Mutating a nanobody against a Verrucomicrobiota cytoplasmic protein

The target was a cytoplasmic protein from Verrucomicrobiota, possibly a single domain of it: MSPEASADWEKLRTWRMPFGRFQGRPLYDIPAEYLCWFEQKGWPAGDLGRLLRIVLEAKREGADAAFDPLRRG

The starting nanobody, numbered sequentially along its chain, was: QVQLVESGGGSVQAGGSLRLSCVASGDIFSDSLMGWFRQAPGKEREGVAALLTSDGTRYYADSVKGRFTVSLDNAKNTVYLQMNSLKPEDTALYYCAALDAGPPPSSSPPDEYYWGQGTQVTVSA

Co-folded model of the target and the binder:
């Protein structure tokens, strides 16, 4: 695992959606259908957009369960 | 119910500076993400900078960190993008956007990225 991927994992552990209808929710618990709109319209700048993109890609590949350790604690 | 009007674009030489303005109307500044996006011909639209209106947190693309600053003037309902040390690769049509700033949540995906019409920035070598 690269240092960049390890840093992203730590951000996914702690970051919550900071705005909008899913404000306060862990990024990995935002529905893929909602995340698809960011892909269509444009990802937010910076780490926020990058992490949301990672979450969408994982859910599309059937890898949502990779986030389960974060959900347990 | 949000209207955004960008201004401040223009042509500058590499190393120059520009400040873009985005005047918002409507109820945009409660728990919104205000963002600047850009699109060059033949490229995907990319997020450049964003500001969280609730606490002032700022996000930047790696390609502009240290050169661009997003800020908010609540009294004028205006978001700014200060662009310093401009490079030819910054040439693009720049859009202001308000993300998921619409009425209470629905079951539909958000279709309210509120956008301005864009302002052109051209940076010559």
């Amino acid at each position: 695992m690269s240092p960049e991927a390890s840093a992203d994992w730590e951000k996914l552990r702690t970051w919550r959606m900071p705005f909008g209808r899913f404000q306060g929710r862990p990024l990995y618990d935002i529905p893929a259908e909602y995340l698809c709109w960011f892909e269509q319209k444009g990802w937010p700048a910076g780490d926020l957009g990058r992490l949301l993109r990672i979450v969408l890609e994982a859910k599309r590949e059937g890898a949502d369960a990779a986030f389960d350790p974060l959900r347990r604690g | 119910q949000v209207q955004l009007v960008e201004s401040g674009g223009g042509s500058v030489q590499a190393g120059g500076s520009l400040r873009l303005s985005c005047v918002a109307s409507g109820d945009i500044f409660s728990d919104s993400l205000m963002g600047w996006f850009r699109q060059a011909p033949g490229k995907e639209r990319e997020g450049v900078a964003a500001l969280l209106t609730s606490d002032g947190t700022r996000y930047y693309a790696d390609s502009v960190k240290g050169r661009f600053t997003v800020s908010l003037d609540n009294a004028k309902n205006t978001v700014y993008l200060q662009m310093n040390s401009l490079k030819p690769e910054d040439t693009a049509l720049y859009y202001c956007a308000a993300l998921d700033a619409g009425p209470p949540p629905s079951s539909s995906p958000p279709d309210e990225y509120y956008w301005g019409q864009g302002t052109q920035v051209t940076v010559s070598a």

All structures and mutational effects described here came from computation, not from experiment.

The first mutant changed Glu112 to Asp in the binder's CDR3 and left predicted binding essentially unchanged. Glutamate had made no steady contact, whereas the shorter aspartate formed a salt bridge with target Arg21. An exposed ion pair often barely repays the cost of displacing water, which may explain the result. The starting design remained the baseline, the best design so far.

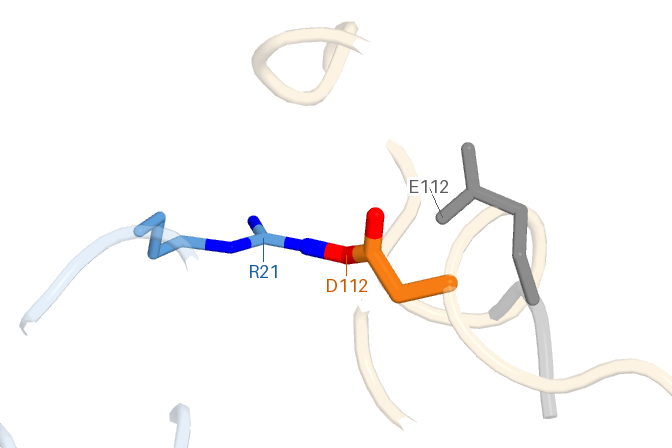
Glu112 to Asp beside target Arg21, with the old side chain gray, the new one orange and target residues blue. Dashes in these pictures mark polar contacts in a single prediction; the discussion ignores those that don't recur across predictions.

Combining Asp31 to Gln in CDR1 with Tyr59 to Leu in CDR2 gave a predicted loss. Asp31 had grazed target Phe19 and Gly20, and glutamine found no lasting partner. Tyr59 had covered target Trp15, Ala45 and Leu48, but leucine reached only Leu48. Losing the broad ring was a plausible cause, although the two mutations were not separated. Neither was kept.

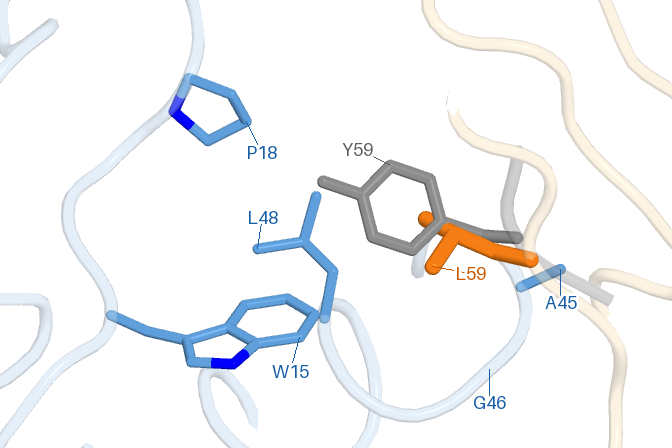
Tyr59 to Leu, with target Trp15, Pro18, Ala45, Gly46 and Leu48.

Changing Leu52 to Ile in CDR2 made no appreciable difference to predicted binding. Both side chains rested against target Pro18, and isoleucine also reached Phe19. The site apparently tolerated a differently branched side chain of the same size, and the baseline stood.

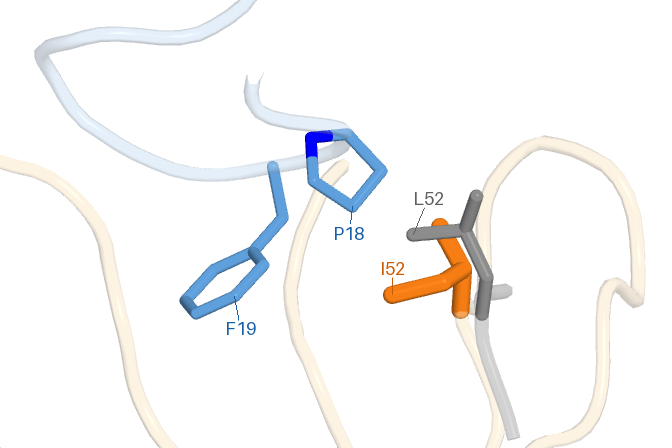
Leu52 to Ile, with target Pro18 and Phe19.

The mutant with Leu33 changed to Ile in CDR1 was expected to be a weaker binder. Leucine had spanned target Phe19 and Pro44, while isoleucine held only Phe19. Branching closer to the backbone probably suited this hydrophobic patch less well. New CDR3 contacts with target Tyr34 and Trp37 did not compensate, and leucine stayed.

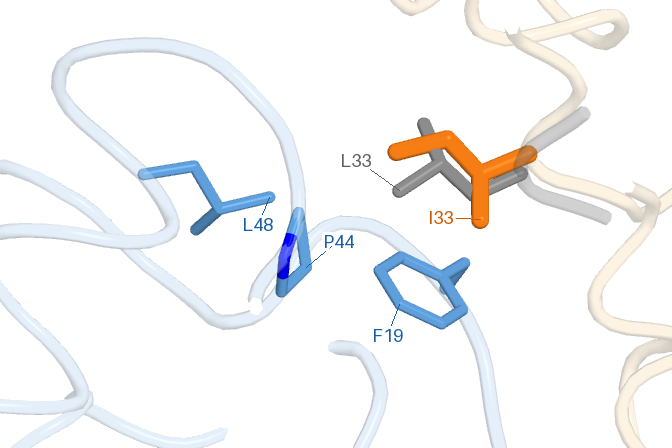
Leu33 to Ile, with target Phe19, Pro44 and Leu48.

Replacing Tyr113 with Lys in CDR3 produced a predicted gain. Tyrosine had lain against target Phe38 and Lys41 and hydrogen-bonded to the backbone of Gly42, yet lysine made no steady contact at all. Elsewhere, binder Asp100 gained a salt bridge with target Arg21. The benefit therefore seemed indirect, perhaps because removing the ring let the loop settle differently. This mutant became the baseline.

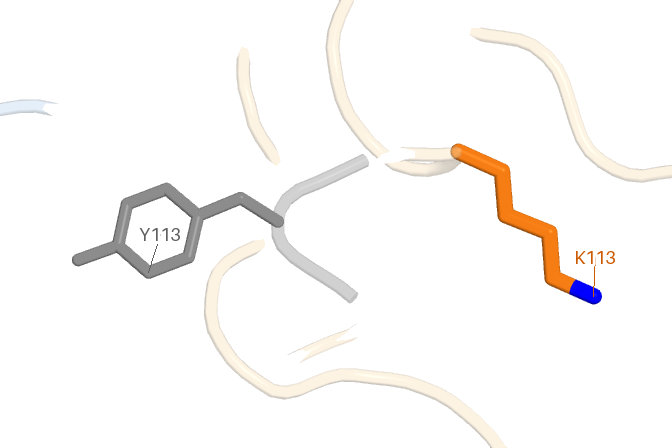
Tyr113 to Lys, with the old binder laid onto the new pose and no target residue close enough to be drawn.

With Ala101 changed to Asp in CDR3, the nanobody was predicted to bind much more weakly. Alanine had no steady partner, and aspartate only brushed target Gly20, Arg21 and Tyr34. Meanwhile, binder Asp100 lost its hydrogen bond to the Arg21 backbone, and framework residues Phe37 and Gly47 lost their hold on target Pro44 and Trp43, respectively. A second carboxylate beside Asp100 may have unsettled the loop, and the mutation was dropped.

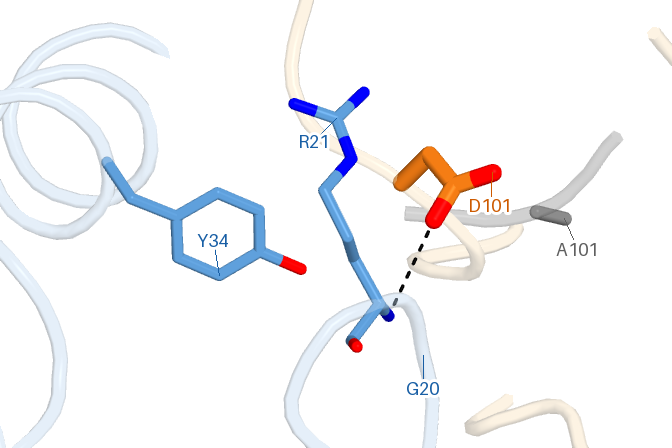
Ala101 to Asp, with target Gly20, Arg21 and Tyr34 and the old binder laid onto the new pose.

A large predicted loss followed when Tyr59 in CDR2 was changed to Thr. The complex could no longer be modelled reliably, so no new contacts could be assigned. Threonine was presumably too small to replace the ring across target Trp15, Ala45 and Leu48. Tyrosine was retained.

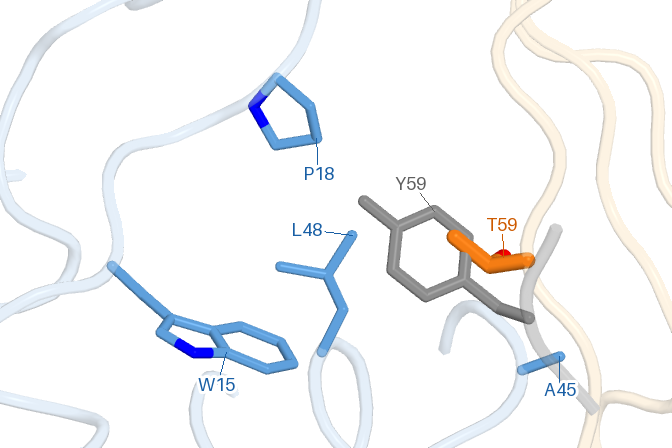
Tyr59 to Thr, with target Trp15, Pro18, Ala45 and Leu48.

Mutating Leu99 to Ile in CDR3 gave a design expected to be a weaker binder. In the baseline, leucine touched target Phe19 and Pro44; isoleucine kept Phe19 but exchanged Pro44 for Phe38. Both arrangements were hydrophobic, so the contacts did not clearly explain the difference. The baseline was unchanged.

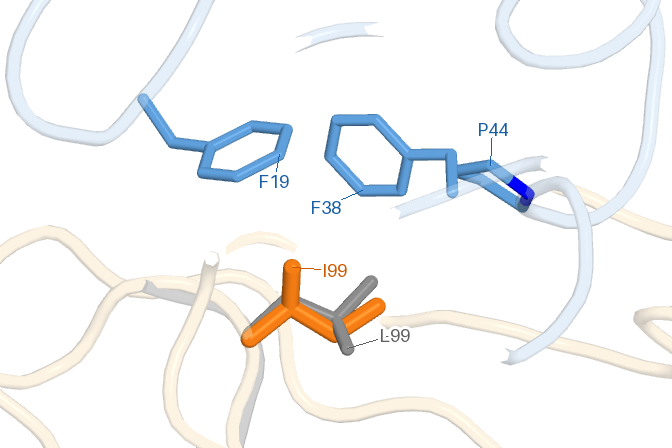
Leu99 to Ile, with target Phe19, Phe38 and Pro44.

The mutant carrying Pro110 to Met in CDR3 was predicted to bind more tightly. Proline had met target Tyr34 and Trp37, whereas methionine extended along the same helix over Trp37, Phe38 and Lys41. Its neighbors also engaged: binder Pro109 took up Tyr34, Ser108 reached Trp37, and the Ser107 backbone hydrogen-bonded to target Arg21. A long, flexible, nonpolar side chain probably fitted this aromatic surface better, and the loop may have gained useful freedom. Met110 joined Lys113 in the baseline.

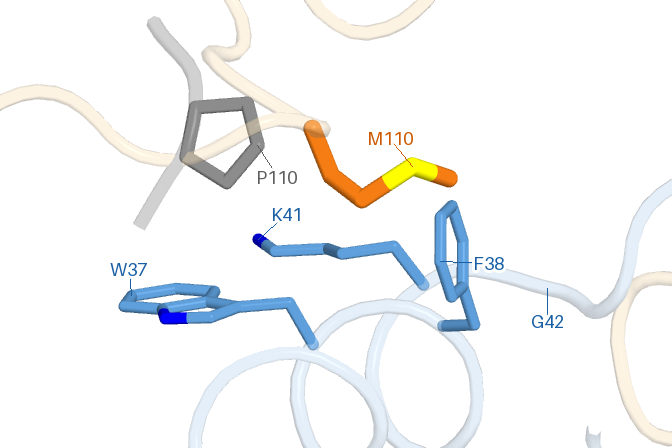
Pro110 to Met, with target Trp37, Phe38, Lys41 and Gly42 and the old binder laid onto the new pose.

At the adjacent CDR3 position, Pro109 to Phe brought a predicted loss. Proline had contacted target Tyr34 and Trp37, and phenylalanine shifted to Trp37 and Phe38. Binder Ser107 lost its bond to target Arg21, and binder Glu112 lost a salt bridge with target Lys41. Proline's compact, rigid ring may have supported the loop shape behind those interactions, and it was kept.

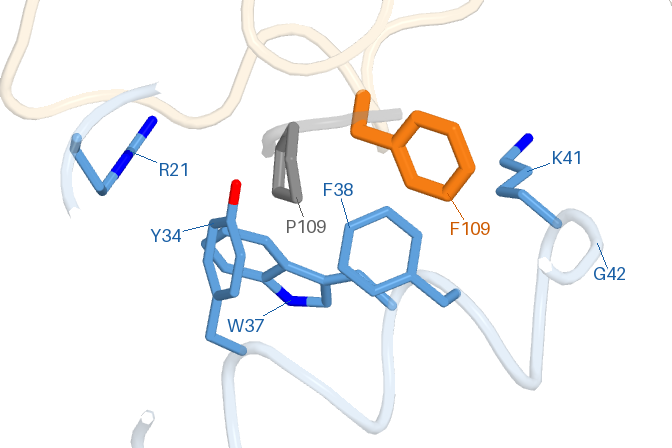
Pro109 to Phe, with target residues including Tyr34, Trp37, Phe38 and Lys41.

Ala101 to Asp, made this time on the baseline containing Met110, was predicted to weaken binding. Unlike alanine, aspartate lay against target Arg21 and hydrogen-bonded to its backbone. However, binder Asp100 lost its own bond to that backbone, along with its contacts to target Phe19 and Gly20. In both backgrounds, the added aspartate appeared to work at its neighbor's expense. Alanine stayed.

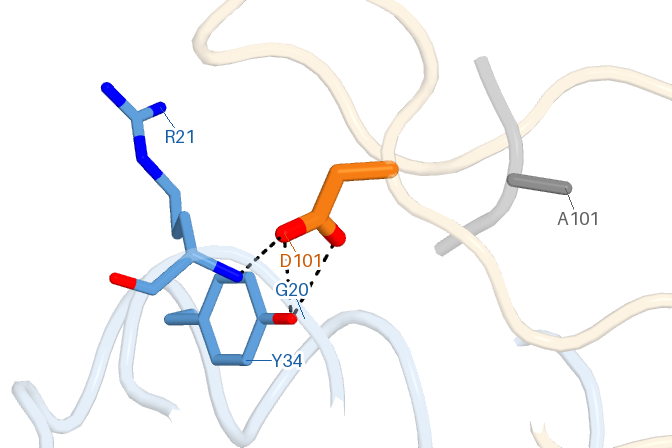
Ala101 to Asp, with target Gly20, Arg21 and Tyr34 and the old binder laid onto the new pose.

Changing Tyr59 to Glu in CDR2 yielded a mutant expected to be a weaker binder. In place of the ring's contacts with target Trp15, Ala45 and Leu48, glutamate only skimmed Ala45, Gly46 and Asp47. A carboxylate is a poor match for a nonpolar patch bordered by an acidic residue. Together with the leucine and threonine mutants, this suggested a need for a broad aromatic side chain, and Tyr59 remained.

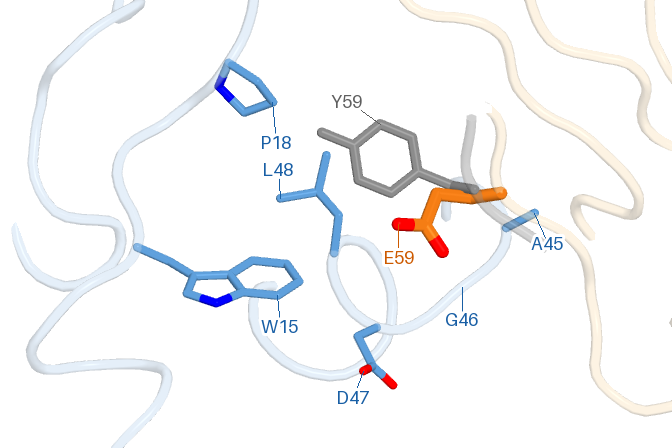
Tyr59 to Glu, with target residues including Trp15, Ala45, Asp47 and Leu48.

With Leu52 changed to Phe in CDR2, the predicted loss was large. Leucine had sat against target Pro18, but the mutant gave no trustworthy binding arrangement. Since isoleucine had been tolerated, the bulkier ring was probably too large for the space. It was not carried forward.

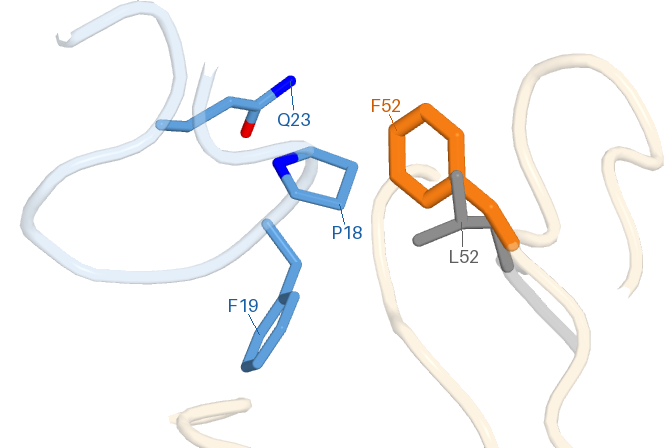
Leu52 to Phe, with target Pro18, Phe19 and Gln23.

Substituting Ile for Ser108 in CDR3 gave a design predicted to bind far more weakly. Both residues touched target Trp37, so the added bulk found no new partner. Elsewhere, binder Asp100 lost target Phe19 and Gly20, and binder Tyr59 lost target Ala45. The larger side chain may have nudged the nanobody out of position, and serine was retained.

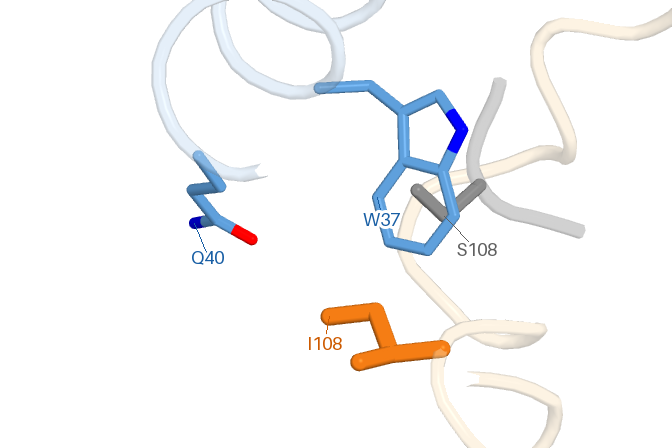
Ser108 to Ile, with target Trp37 and Gln40 and the old binder laid onto the new pose.

Lengthening Asp31 to Glu in CDR1 was predicted to be roughly neutral. Asp31 had formed a backbone-to-backbone hydrogen bond with target Gly20, while glutamate made only glancing contact with Phe19, Gly20 and Gln23. That bond alone evidently counted for little, and the baseline stood.

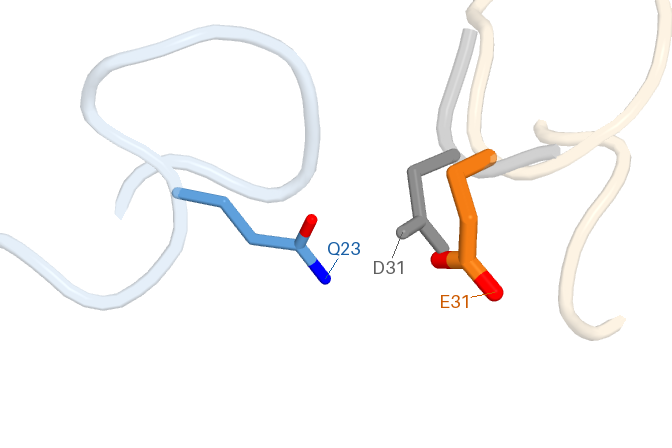
Asp31 to Glu, with target Gln23.

Predicted binding also stayed about level when Pro105 in CDR3 was changed to Phe. Proline had just reached target Arg21, and phenylalanine made no persistent contact. The position probably lay too far toward the edge for an aromatic ring to help, so the mutation was not adopted.

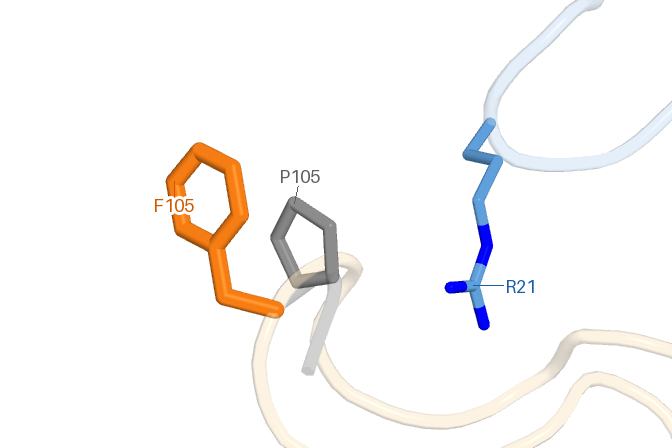
Pro105 to Phe, with target Arg21.

The double mutant of Asp31 to Asn in CDR1 and Leu52 to Thr in CDR2 was expected to be a stronger binder. Asn31 kept the backbone-to-backbone bond with target Gly20, added hydrogen bonds to the Gly20 backbone and to Gln23, and nestled against Phe19 and Gln23. Thr52 touched target Pro18, as leucine had. Unlike aspartate, asparagine can donate side-chain hydrogen bonds, and its length may have suited the site better than that of glutamine. Neither mutation was tested alone, so the credit could not be divided. Both entered the baseline.

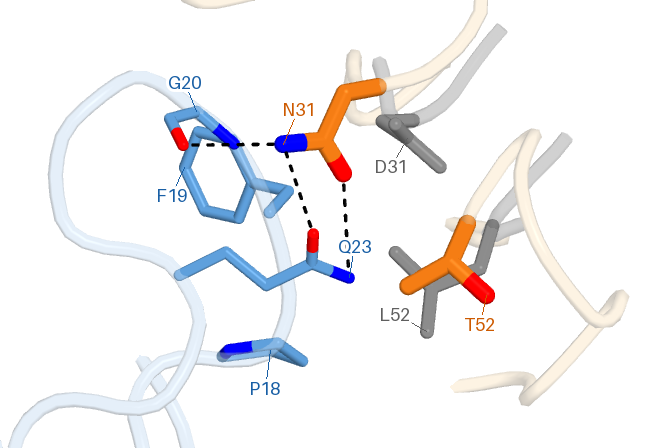
Asp31 to Asn and Leu52 to Thr, with target Pro18, Phe19, Gly20 and Gln23.

Pairing Pro109 to Phe with Asp111 to Val in CDR3 caused a large predicted loss. Valine took over target Tyr34, Trp37 and Phe38, which Pro109 had covered and Asp111 had not steadily touched. Phe109 moved to target Pro31 and Glu33, its backbone bonding to Trp37. Binder Phe37, Gly47 and Tyr59 lost their contacts with target Pro44, Trp43 and Ala45, respectively. The loop seemed to have slipped out of register, although valine's share of the effect was not isolated. Both mutations were discarded.

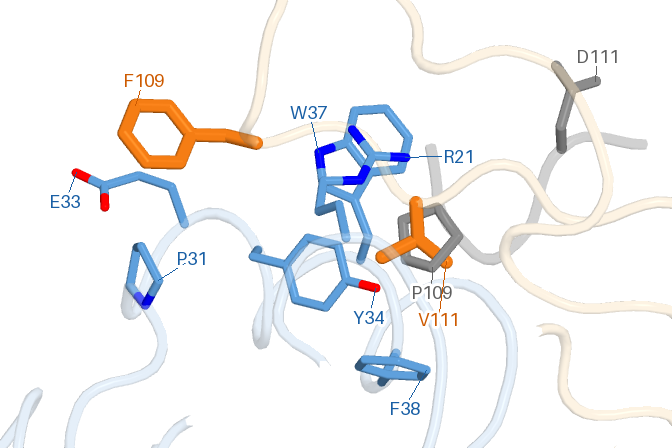
Pro109 to Phe and Asp111 to Val, with target residues including Pro31, Glu33, Tyr34, Trp37 and Phe38 and the old binder laid onto the new pose.

Shortening Leu99 to Val in CDR3 had little predicted effect. Both side chains contacted target Phe19 and Phe38, so a smaller hydrophobic residue apparently sufficed. Isoleucine had fared worse on an earlier baseline, but valine's result argued against blaming branching near the backbone alone. Leucine was kept.

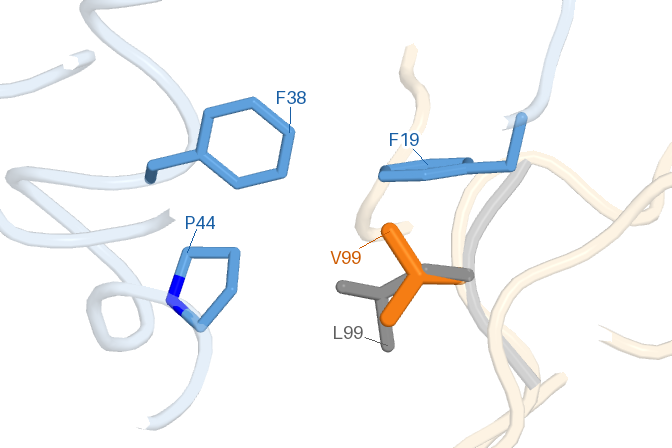
Leu99 to Val, with target Phe19, Phe38 and Pro44.

The best design thus carried Asp31 to Asn, Leu52 to Thr, Pro110 to Met and Tyr113 to Lys. Its interface was modelled with confidence, and it was predicted to bind far more tightly than the starting nanobody.

Its sequence was: QVQLVESGGGSVQAGGSLRLSCVASGDIFSNSLMGWFRQAPGKEREGVAALTTSDGTRYYADSVKGRFTVSLDNAKNTVYLQMNSLKPEDTALYYCAALDAGPPPSSSPMDEKYWGQGTQVTVSA

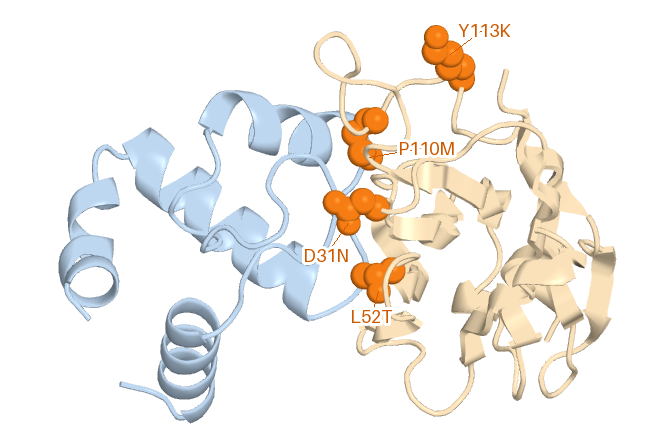
The final complex, with the target pale blue, the binder pale orange and side chains that differ from the start shown as orange spheres.

Overall, the predictions favored nonpolar cover matched in shape to the target's aromatic patches. On the binder, this meant a broad Tyr59 over target Trp15, Ala45 and Leu48; Leu33 and a leucine or valine at 99 around target Phe19; and a modest side chain at 52 against target Pro18. Along the target helix bearing Tyr34, Trp37, Phe38 and Lys41, they favored a small Ser108, a rigid Pro109 and a flexible Met110, with lysine preferred to tyrosine at 113. Polar support came from binder Asn31 at target Gly20 and Gln23, Asp100 and Ser107 at target Arg21, and Glu112 at target Lys41, while framework Phe37 and Gly47 held the target loop from Gly42 to Pro44. The predictions disfavored phenylalanine at binder positions 52 and 109, isoleucine at 33, 99 and 108, aspartate at 101, and smaller or charged replacements for Tyr59. A new contact was seldom worth having if it displaced those already in place.